# Reading a binder interface against a nucleotidyltransferase domain-containing protein

The target is a nucleotidyltransferase domain-containing protein from Bacteroidota, and the binder is a 76-residue miniprotein.

Target sequence: MDTATREYLLAKKEKVSKQFKKVMQELYGERLAKVILYGSYARGDFHEESDIDFLVVLNDESINTFREVKFVNEQINKIVLEWSMAISFVPMNIKRFEKAKTPLLHFIRKEGKIL

Starting binder, the first reference: NPAASRWILFSLPGGGVRIMVKADVFDKLERAYRAALRADGIDDEDDLDDDESYKKMKEAAKDLPDDDVKVERRPQ

Structure prediction before any mutation:
């Protein structure tokens, strides 16, 4: 990937990340604990077809992944259409975020960027 | 129905299983996934690793049209 394309995608990632966080704050209010950028855009090894990966940590004791996806999808899709950049959404309750030792959480704790 | 043609992209809690599914089959996929978990006595989907989650989601998607759902096992 050439330098101009990389700089273009980095600028888009910054705009999308800010808008995504704003939308999550509006939808979730006090349920929202954190929004974390992870994956290739957090590491810097993204390519033109890479999704932007967001972890959304909720203050709930438990959540249903499919229900959260259904709740947010319309607003996420507006961001995707506006910027032509795919978004991957992962909701997680605060207890799991703080205590679980999964491969995903290992990399997020090492490389994730809290927005 | 324009909403029916829209894709929903998300990942299961482990992060290594990505799903792209048409909006009009989203609820059917959810019901099948929950049924697959219940059939094996799995109470908490967070107890599955990415390989187990992938297998359960593929099982849930087996009777849906191939053009309506894509289940991908991804490294992080």
């Amino acid at each position: 990937m050439d330098t101009a394309t990389r700089e273009y995608l980095l600028a888009k990632k910054e705009k999308v990340s800010k808008q995504f966080k704003k939308v999550m704050q509006e939808l979730y209010g006090e349920r929202l604990a954190k929004v974390i950028l992870y994956g290739s855009y957090a590491r810097g090894d993204f390519h033109e077809e890479s999704d932007i990966d967001f972890l959304v940590v909720l203050n709930d004791e438990s959540i249903n992944t499919f229900r959260e996806v259904k709740f947010v999808n319309e607003q996420i899709n507006k961001i995707v259409l506006e910027w032509s950049m795919a978004i991957s959404f992962v909701p997680m309750n605060i207890k799991r975020f703080e205590k679980a030792k999964t491969p995903l959480l290992h990399f997020i704790r090492k490389e994730g960027k809290i927005l | 129905n324009p909403a029916a043609s829209r894709w929903i992209l998300f990942s299961l809690p482990g992060g290594g299983v990505r799903i792209m599914v048409k909006a009009d089959v989203f609820d059917k996929l959810e019901r099948a996934y929950r049924a697959a978990l219940r059939a094996d006595g799995i109470d908490d989907e967070d107890d599955l690793d990415d390989d187990e989650s992938y297998k359960k989601m593929k099982e849930a998607a087996k009777d849906l049209p191939d053009d309506d759902v894509k289940v991908e096992r991804r490294p992080q």

Structures and outcomes here are all computed: a structure prediction model's scoring of the interface, not a laboratory assay, settles each comparison.

## Helix 1 and strand 1

The first variant is D27Q + E30L, on the binder's helix 1. In the reference, Asp27 forms a salt bridge with the target's Lys70, while Glu30 rests on the target's Phe66 and forms a salt bridge with its Arg67. Assessed together, these changes leave the binder underperforming the reference by a wide margin, as predicted. Gln27 hardly meets Lys70, and Leu30 keeps only Phe66. A likely reason is that two acids facing basic residues are gone, though the pair cannot be separated. The reference stays.

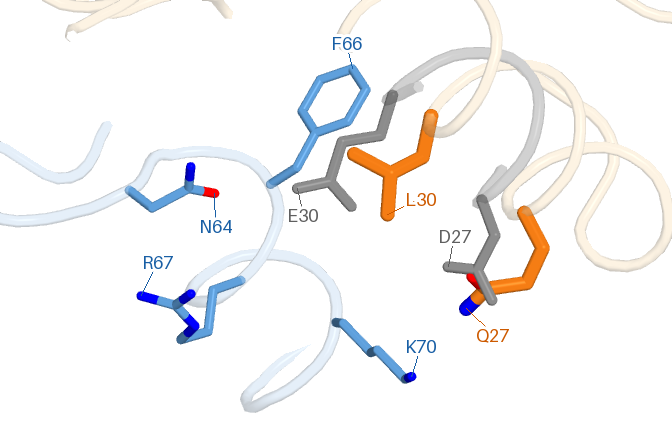
Close-up of E30L and D27Q near the target's Asn64, Phe66, Arg67 and Lys70, with the old side chains gray, the new ones orange and the target's residues blue. In every panel, a dashed line is a polar contact in that particular model; the description keeps to bonds found in a majority of the models.

Next comes I8R + S11D, on strand 1. Ile8 lies against the target's Asn73. Ser11 hydrogen-bonds to the target's Ser88 and pairs backbone to backbone with its Phe89. The predicted outcome of I8R + S11D is a plain loss of binding to the target. Arg8 still meets Asn73, but Asp11 now sits against the target's Val90 and both Ser11 hydrogen bonds disappear. An acid beside a nonpolar valine is probably a poor exchange for them. The reference is unchanged.

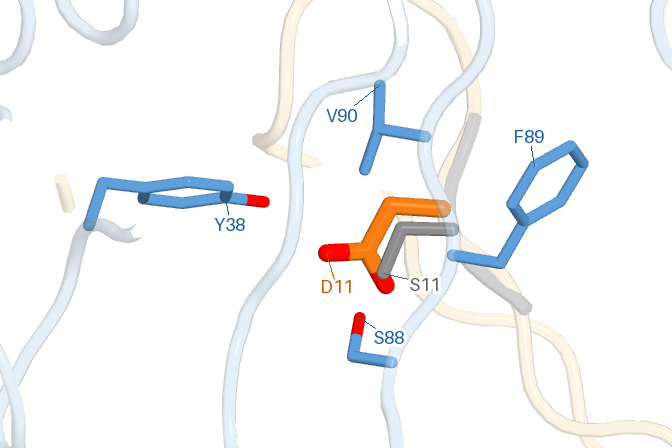
Close-up of S11D near the target's Tyr38, Ser88, Phe89 and Val90.

The variant L9R + D46Q touches strand 1 and the loop before helix 2. Leu9 makes only marginal contact with the target, near Asp51 and residues 86–89. Asp46 forms a salt bridge with the target's Arg96 and a hydrogen bond to it through its own backbone. Here's my read on L9R + D46Q: probably a clear gain in predicted affinity. Arg9 forms a salt bridge with Asp51, a natural match of opposite charges. Gln46 keeps the backbone bond to Arg96, and its side chain hydrogen-bonds to the backbone of the target's Pro91. Both changes carry forward into a new reference.

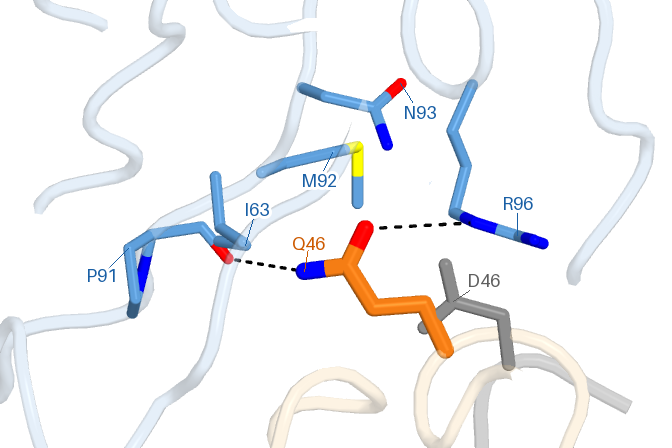
Close-up of D46Q near the target's Ile63, Pro91, Met92, Asn93 and Arg96.

## The loops beside helix 1

P13Q + M20F changes a loop and strand 2. Pro13 makes faint contact with the target's Thr65, Val90, Met92 and Leu104; Met20 has no steady contact. P13Q + M20F is expected to leave binding about as it is. Gln13 remains only loosely engaged and Phe20 meets nothing on the target, so little has changed directly at either site. The reference stays.

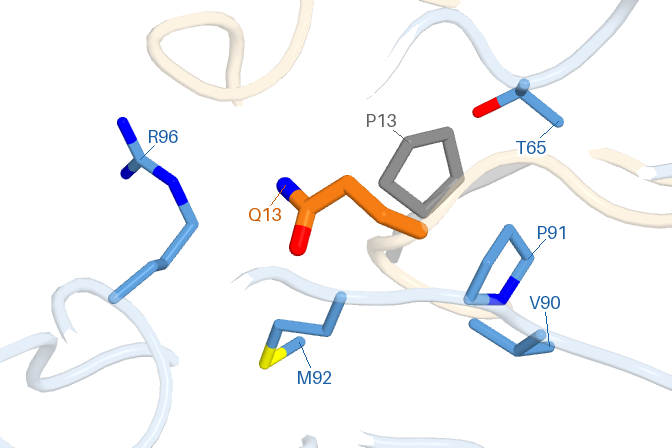
Close-up of P13Q near the target's Thr65, Val90, Pro91, Met92 and Arg96.

F26H + L29Y + Q46H covers two helix 1 positions and the loop. Phe26 lies across the target's Phe66, Val69 and Lys70, and Leu29 against Phe66. Gln46 touches Ile63 and Arg96, with hydrogen bonds to Pro91 and Arg96. Swapped into the reference, this trio is predicted to impair binding severely. His26 gains a hydrogen bond to the backbone of Phe66 but loses Val69; Tyr29 stays on Phe66; His46 keeps only its packing against Arg96. The more polar histidine may suit the greasy patch less well than phenylalanine, but the three changes are not separated. The reference stands.

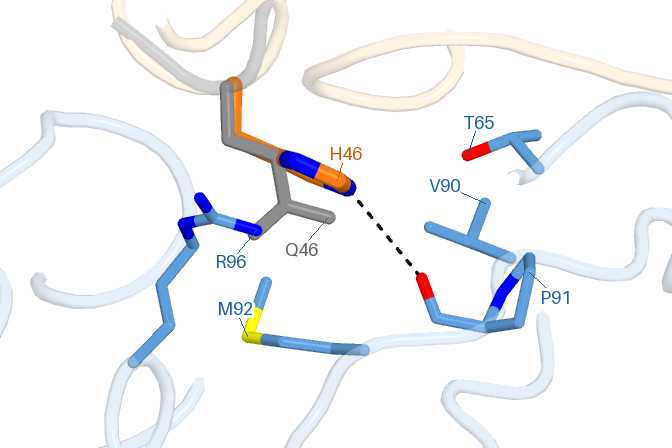
Close-up of Q46H, with the old binder laid onto the new pose, near the target's Thr65, Val90, Pro91, Met92 and Arg96.

A39G + E45D pairs a helix 1 position that has no steady target contact with a loop residue, Glu45, that hydrogen-bonds to both the side chain and backbone of the target's Thr65. Assessed together, these changes give a binder predicted to perform like the reference. The shorter Asp45 barely reaches Thr65, but Gln46 gains a hydrogen bond to that same residue, which may compensate. Neither change is kept.

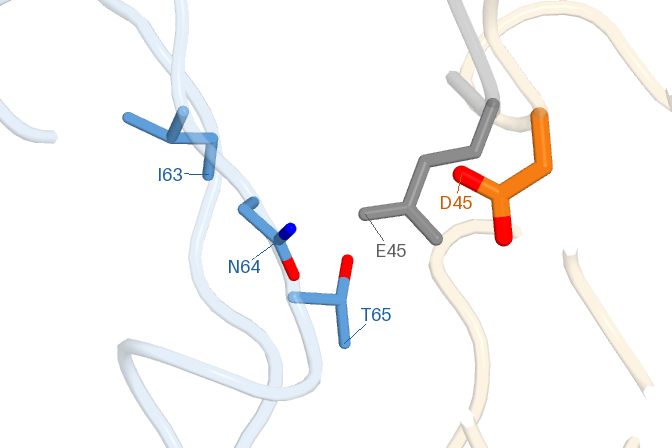
Close-up of E45D near the target's Ile63, Asn64 and Thr65.

P13I + F26L + E30D returns to helix 1. Pro13 is still loosely placed, Phe26 still covers Phe66, Val69 and Lys70, and Glu30 now packs against Phe66 and hydrogen-bonds to the target's Asn64. The predicted outcome of P13I + F26L + E30D is a large loss of binding to the target. Leu26 no longer reaches Val69, Ile13 makes little contact, and Asp30 trades Asn64 for a salt bridge with Lys70. Leucine's lack of an aromatic ring may contribute, but no single change can be blamed. The reference stays.

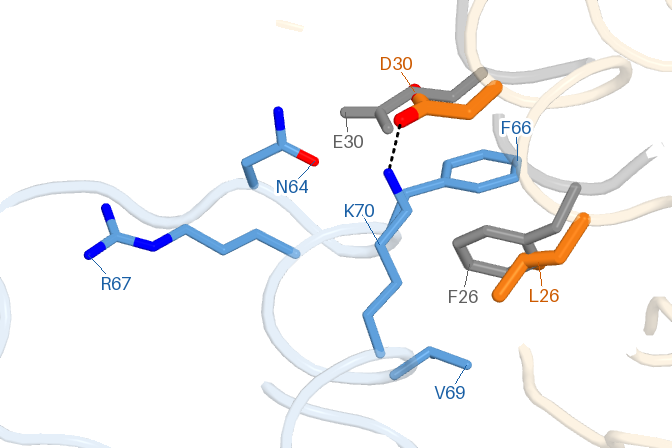
Close-up of F26L and E30D near the target's Asn64, Phe66, Arg67, Val69 and Lys70.

I8T + E30L + D44N spans strand 1, helix 1 and a loop. Ile8 touches Asn73, Glu30 engages Asn64 and Phe66, and Asp44 has no steady target contact. Here's my read on I8T + E30L + D44N: probably a large loss in predicted affinity. Thr8 adds a hydrogen bond to Asn73, while Leu30 keeps Phe66 but not Asn64. A leucine side chain cannot hydrogen-bond, which may matter here, though three changes are mixed. The reference remains.

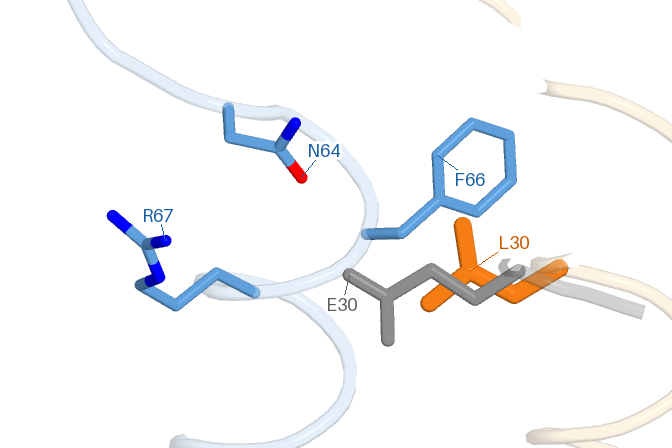
Close-up of E30L near the target's Asn64, Phe66 and Arg67.

P13K + E45D + Q46D reworks the loops. Pro13 contributes little, Glu45 holds Thr65, and Gln46 engages Ile63, Pro91 and Arg96. P13K + E45D + Q46D is expected to leave binding nearly unchanged. Lys13 packs against Ile63 and hydrogen-bonds to its backbone, Asp45 loses steady contact, and Asp46 keeps only its backbone bond to Arg96. The new lysine contacts may offset the losses. The reference is kept.

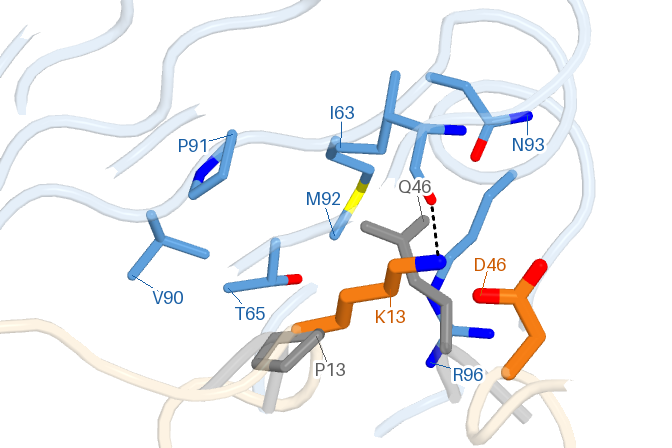
Close-up of Q46D and P13K near the target's Ile63, Thr65, Val90, Pro91, Met92, Asn93 and Arg96.

## Strand 1 and the loop that follows

R9N + L12W + E45S starts from Arg9 in its salt bridge with Asp51, Leu12 barely touching Val90, and Glu45 bonded to Thr65. Swapped into the reference, the set is predicted to impair binding severely. Asn9 hydrogen-bonds to the backbone of the target's Ile87, Trp12 covers Thr65 and Phe66, and Ser45 has no steady contact. Asparagine carries no charge to pair with Asp51, a plausible part of the loss. The reference stays.

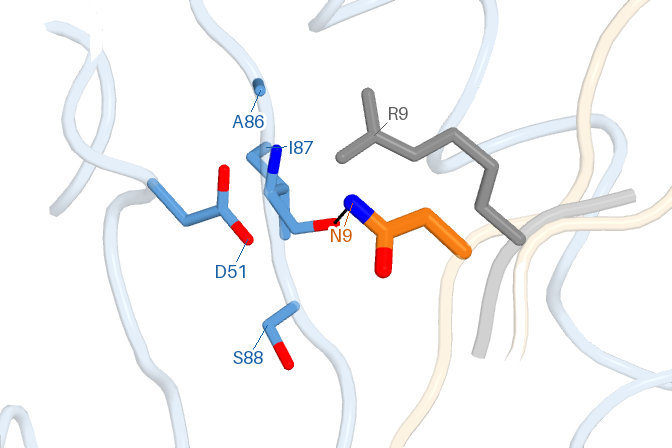
Close-up of R9N near the target's Asp51, Ala86, Ile87 and Ser88.

L12F + D27W + D44K again alters Leu12 and Asp27, the latter in its salt bridge with Lys70; Asp44 remains free of target contact. Assessed together, these changes make the binder underperform the reference by a wide margin, as predicted. Phe12 meets Thr65 and Phe66, and Trp27 spreads over Phe66, Arg67 and Lys70. Added aromatic contact apparently does not make up for the lost acid, although the changes are confounded. The reference stands.

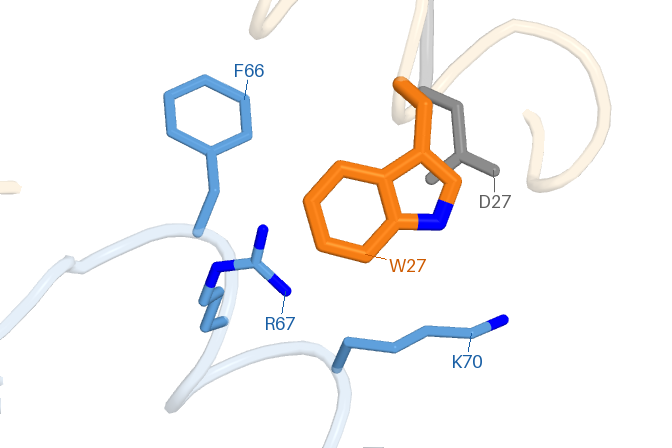
Close-up of D27W near the target's Phe66, Arg67 and Lys70.

P13Q + S53E + K55E combines the loop with two helix 2 positions, Ser53 and Lys55, neither in steady contact with the target. The predicted outcome of P13Q + S53E + K55E is a clear gain in binding to the target. Gln13 now packs against Ile63, Met92 and Arg96 and hydrogen-bonds to Asn93. Glu53 comes near Arg96; Glu55 touches nothing. Since P13Q made no difference alongside M20F, the new acid near Arg96 may help, but this is unproven. All three changes enter the new reference.

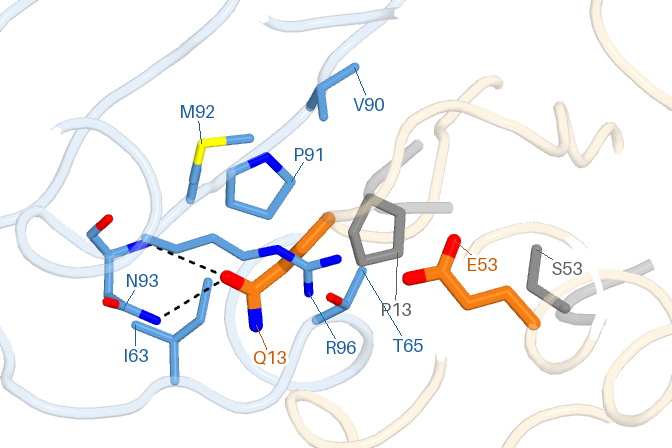
Close-up of P13Q and S53E near the target's Ile63, Thr65, Val90, Pro91, Met92, Asn93 and Arg96.

## Strand 1, the 45–46 loop and the periphery

I8Y + G14L + E30I replaces Ile8 on Asn73, Gly14 at the fringe near Arg96, Thr102 and Leu104, and Glu30 on Phe66. Here's my read on I8Y + G14L + E30I: probably a large loss in predicted affinity. The pose shifts. Tyr8 reaches Lys70 as well as Asn73, Leu14 barely meets Leu104, and Ile30 keeps Phe66. Isoleucine gives up glutamate's charge, one possible factor among three. The reference stays.

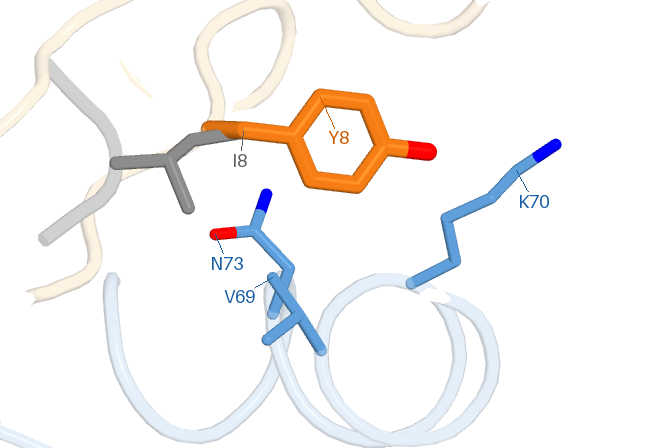
Close-up of I8Y near the target's Val69, Lys70 and Asn73.

F10L + L29F + E45H begins with Phe10 against Thr65, Phe66 and Val69, Leu29 on Phe66, and Glu45 packed on Asn64 and Thr65 with hydrogen bonds to Thr65. F10L + L29F + E45H is expected to weaken binding, plainly but not drastically. The pose shifts, Leu10 loses Thr65, Phe29 stays on Phe66, and His45 loses its hydrogen bonds. Those lost polar contacts may contribute. The reference is unchanged.

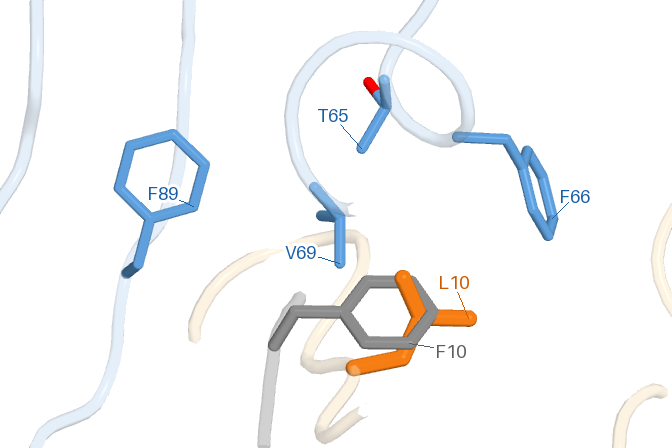
Close-up of F10L near the target's Thr65, Phe66, Val69 and Phe89.

P2A + M20F + K70R alters three binder residues, in a loop, strand 2 and strand 3, none in steady contact with the target. Swapped into the reference, the set is predicted to boost binding clearly. The new side chains do not touch the target either. Elsewhere, Arg9 gains a hydrogen bond to Ile87's backbone and Glu30 regains Asn64, while backbone bonds to Phe89 are lost. The contacts do not explain the gain. All three changes carry forward.

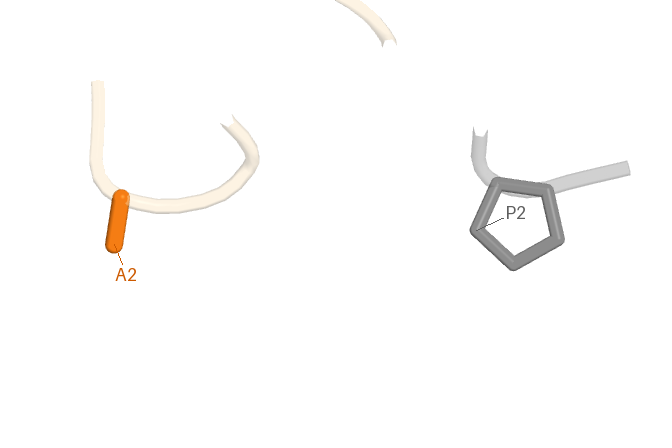
Close-up of P2A, with the old binder laid onto the new pose and no target residue close enough to be drawn.

F10L + R18Y + Q76E removes Phe10 from its patch, Arg18 from its salt bridge with Asp51, and Gln76 from the fringe near Leu104 and Phe107. Assessed together, these changes leave the binder far behind the reference, as predicted. Leu10 again loses Thr65, Tyr18 barely touches Asp51 and Asp53, and Glu76 has no steady contact. Losing arginine's positive charge beside these acids is a likely contributor. The reference stays.

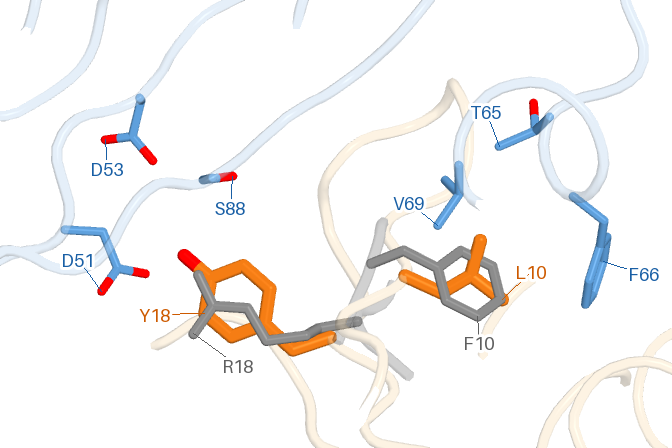
Close-up of F10L and R18Y near the target's Asp51, Asp53, Thr65, Phe66, Val69 and Ser88.

E30L + E45Y replaces two glutamates: Glu30 on Asn64 and Phe66, and Glu45 on Asn64 and Thr65. The predicted outcome of E30L + E45Y is a large loss of binding to the target. The pose shifts. Tyr45 keeps its hydrogen bonds to Thr65 but leaves Asn64, and Leu30 keeps only Phe66. Replacing a charged side chain with a greasy one at position 30 may be costly, though position 45 changes too. The reference stands.

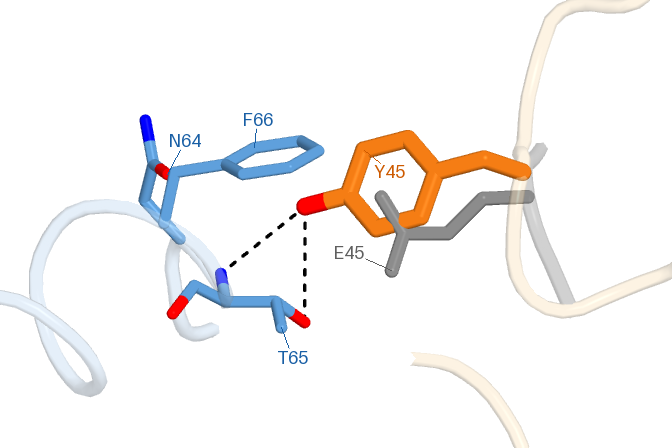
Close-up of E45Y, with the old binder laid onto the new pose, near the target's Asn64, Thr65 and Phe66.

E45D + D50L pairs Glu45, in the same contacts, with Asp50 on helix 2, which barely touches the target's Pro103. Here's my read on E45D + D50L: probably a large loss in predicted affinity. Neither new residue has steady target contact. E45D appeared in two earlier variants without a net penalty, so D50L or the altered background may matter; the contacts do not settle it. The reference stays.

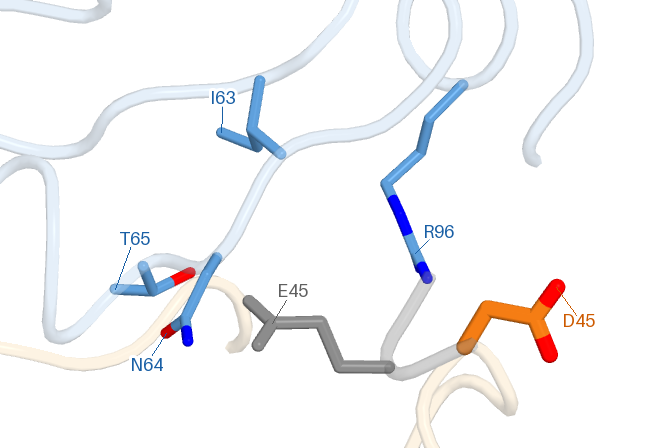
Close-up of E45D near the target's Ile63, Asn64, Thr65 and Arg96.

The overall best is therefore the variant that added P2A + M20F + K70R, on top of L9R + D46Q and P13Q + S53E + K55E. It is predicted to be a large improvement over the starting binder.

Final binder: NAAASRWIRFSLQGGGVRIFVKADVFDKLERAYRAALRADGIDDEQDLDDDEEYEKMKEAAKDLPDDDVRVERRPQ

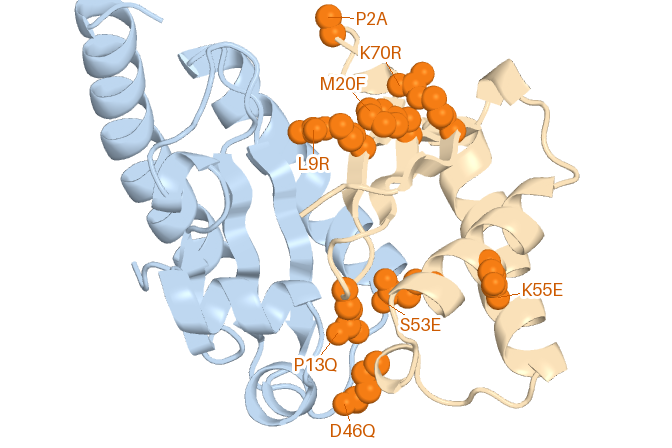
The whole final complex, with the target pale blue, the binder pale orange and the side chains that differ from the start shown as orange spheres.

## What this target wants from a binder

The predictions favor a greasy center with charged surroundings. Phe10 and Phe26 cover the target's Phe66 and Val69, with Leu29 beside them. Every replacement tried at these three positions came with a predicted loss, always in company.

Around that center, the predictions favor acids at 27 and 30, facing Lys70, Arg67 and Asn64, and arginines at 9 and 18, facing Asp51. Leucine and isoleucine at 30 keep the Phe66 contact, yet every variant carrying them falls far behind. Even aspartate at 30 appears only in a losing combination.

The loops are more forgiving. Polar side chains suit position 13, where glutamine or lysine was neutral or better in combination. Glutamine works well at 46, and glutamate at 45 holds Thr65; aspartate there gave mixed results. An acid at 53, near Arg96, is promising but not isolated.

What to avoid, on these predictions, is trading a matched charge for bulk: large aromatics at 12 and 27 gained contact in variants that still lost badly. Finally, changes away from the interface deserve testing too, even when the contacts cannot say why they help.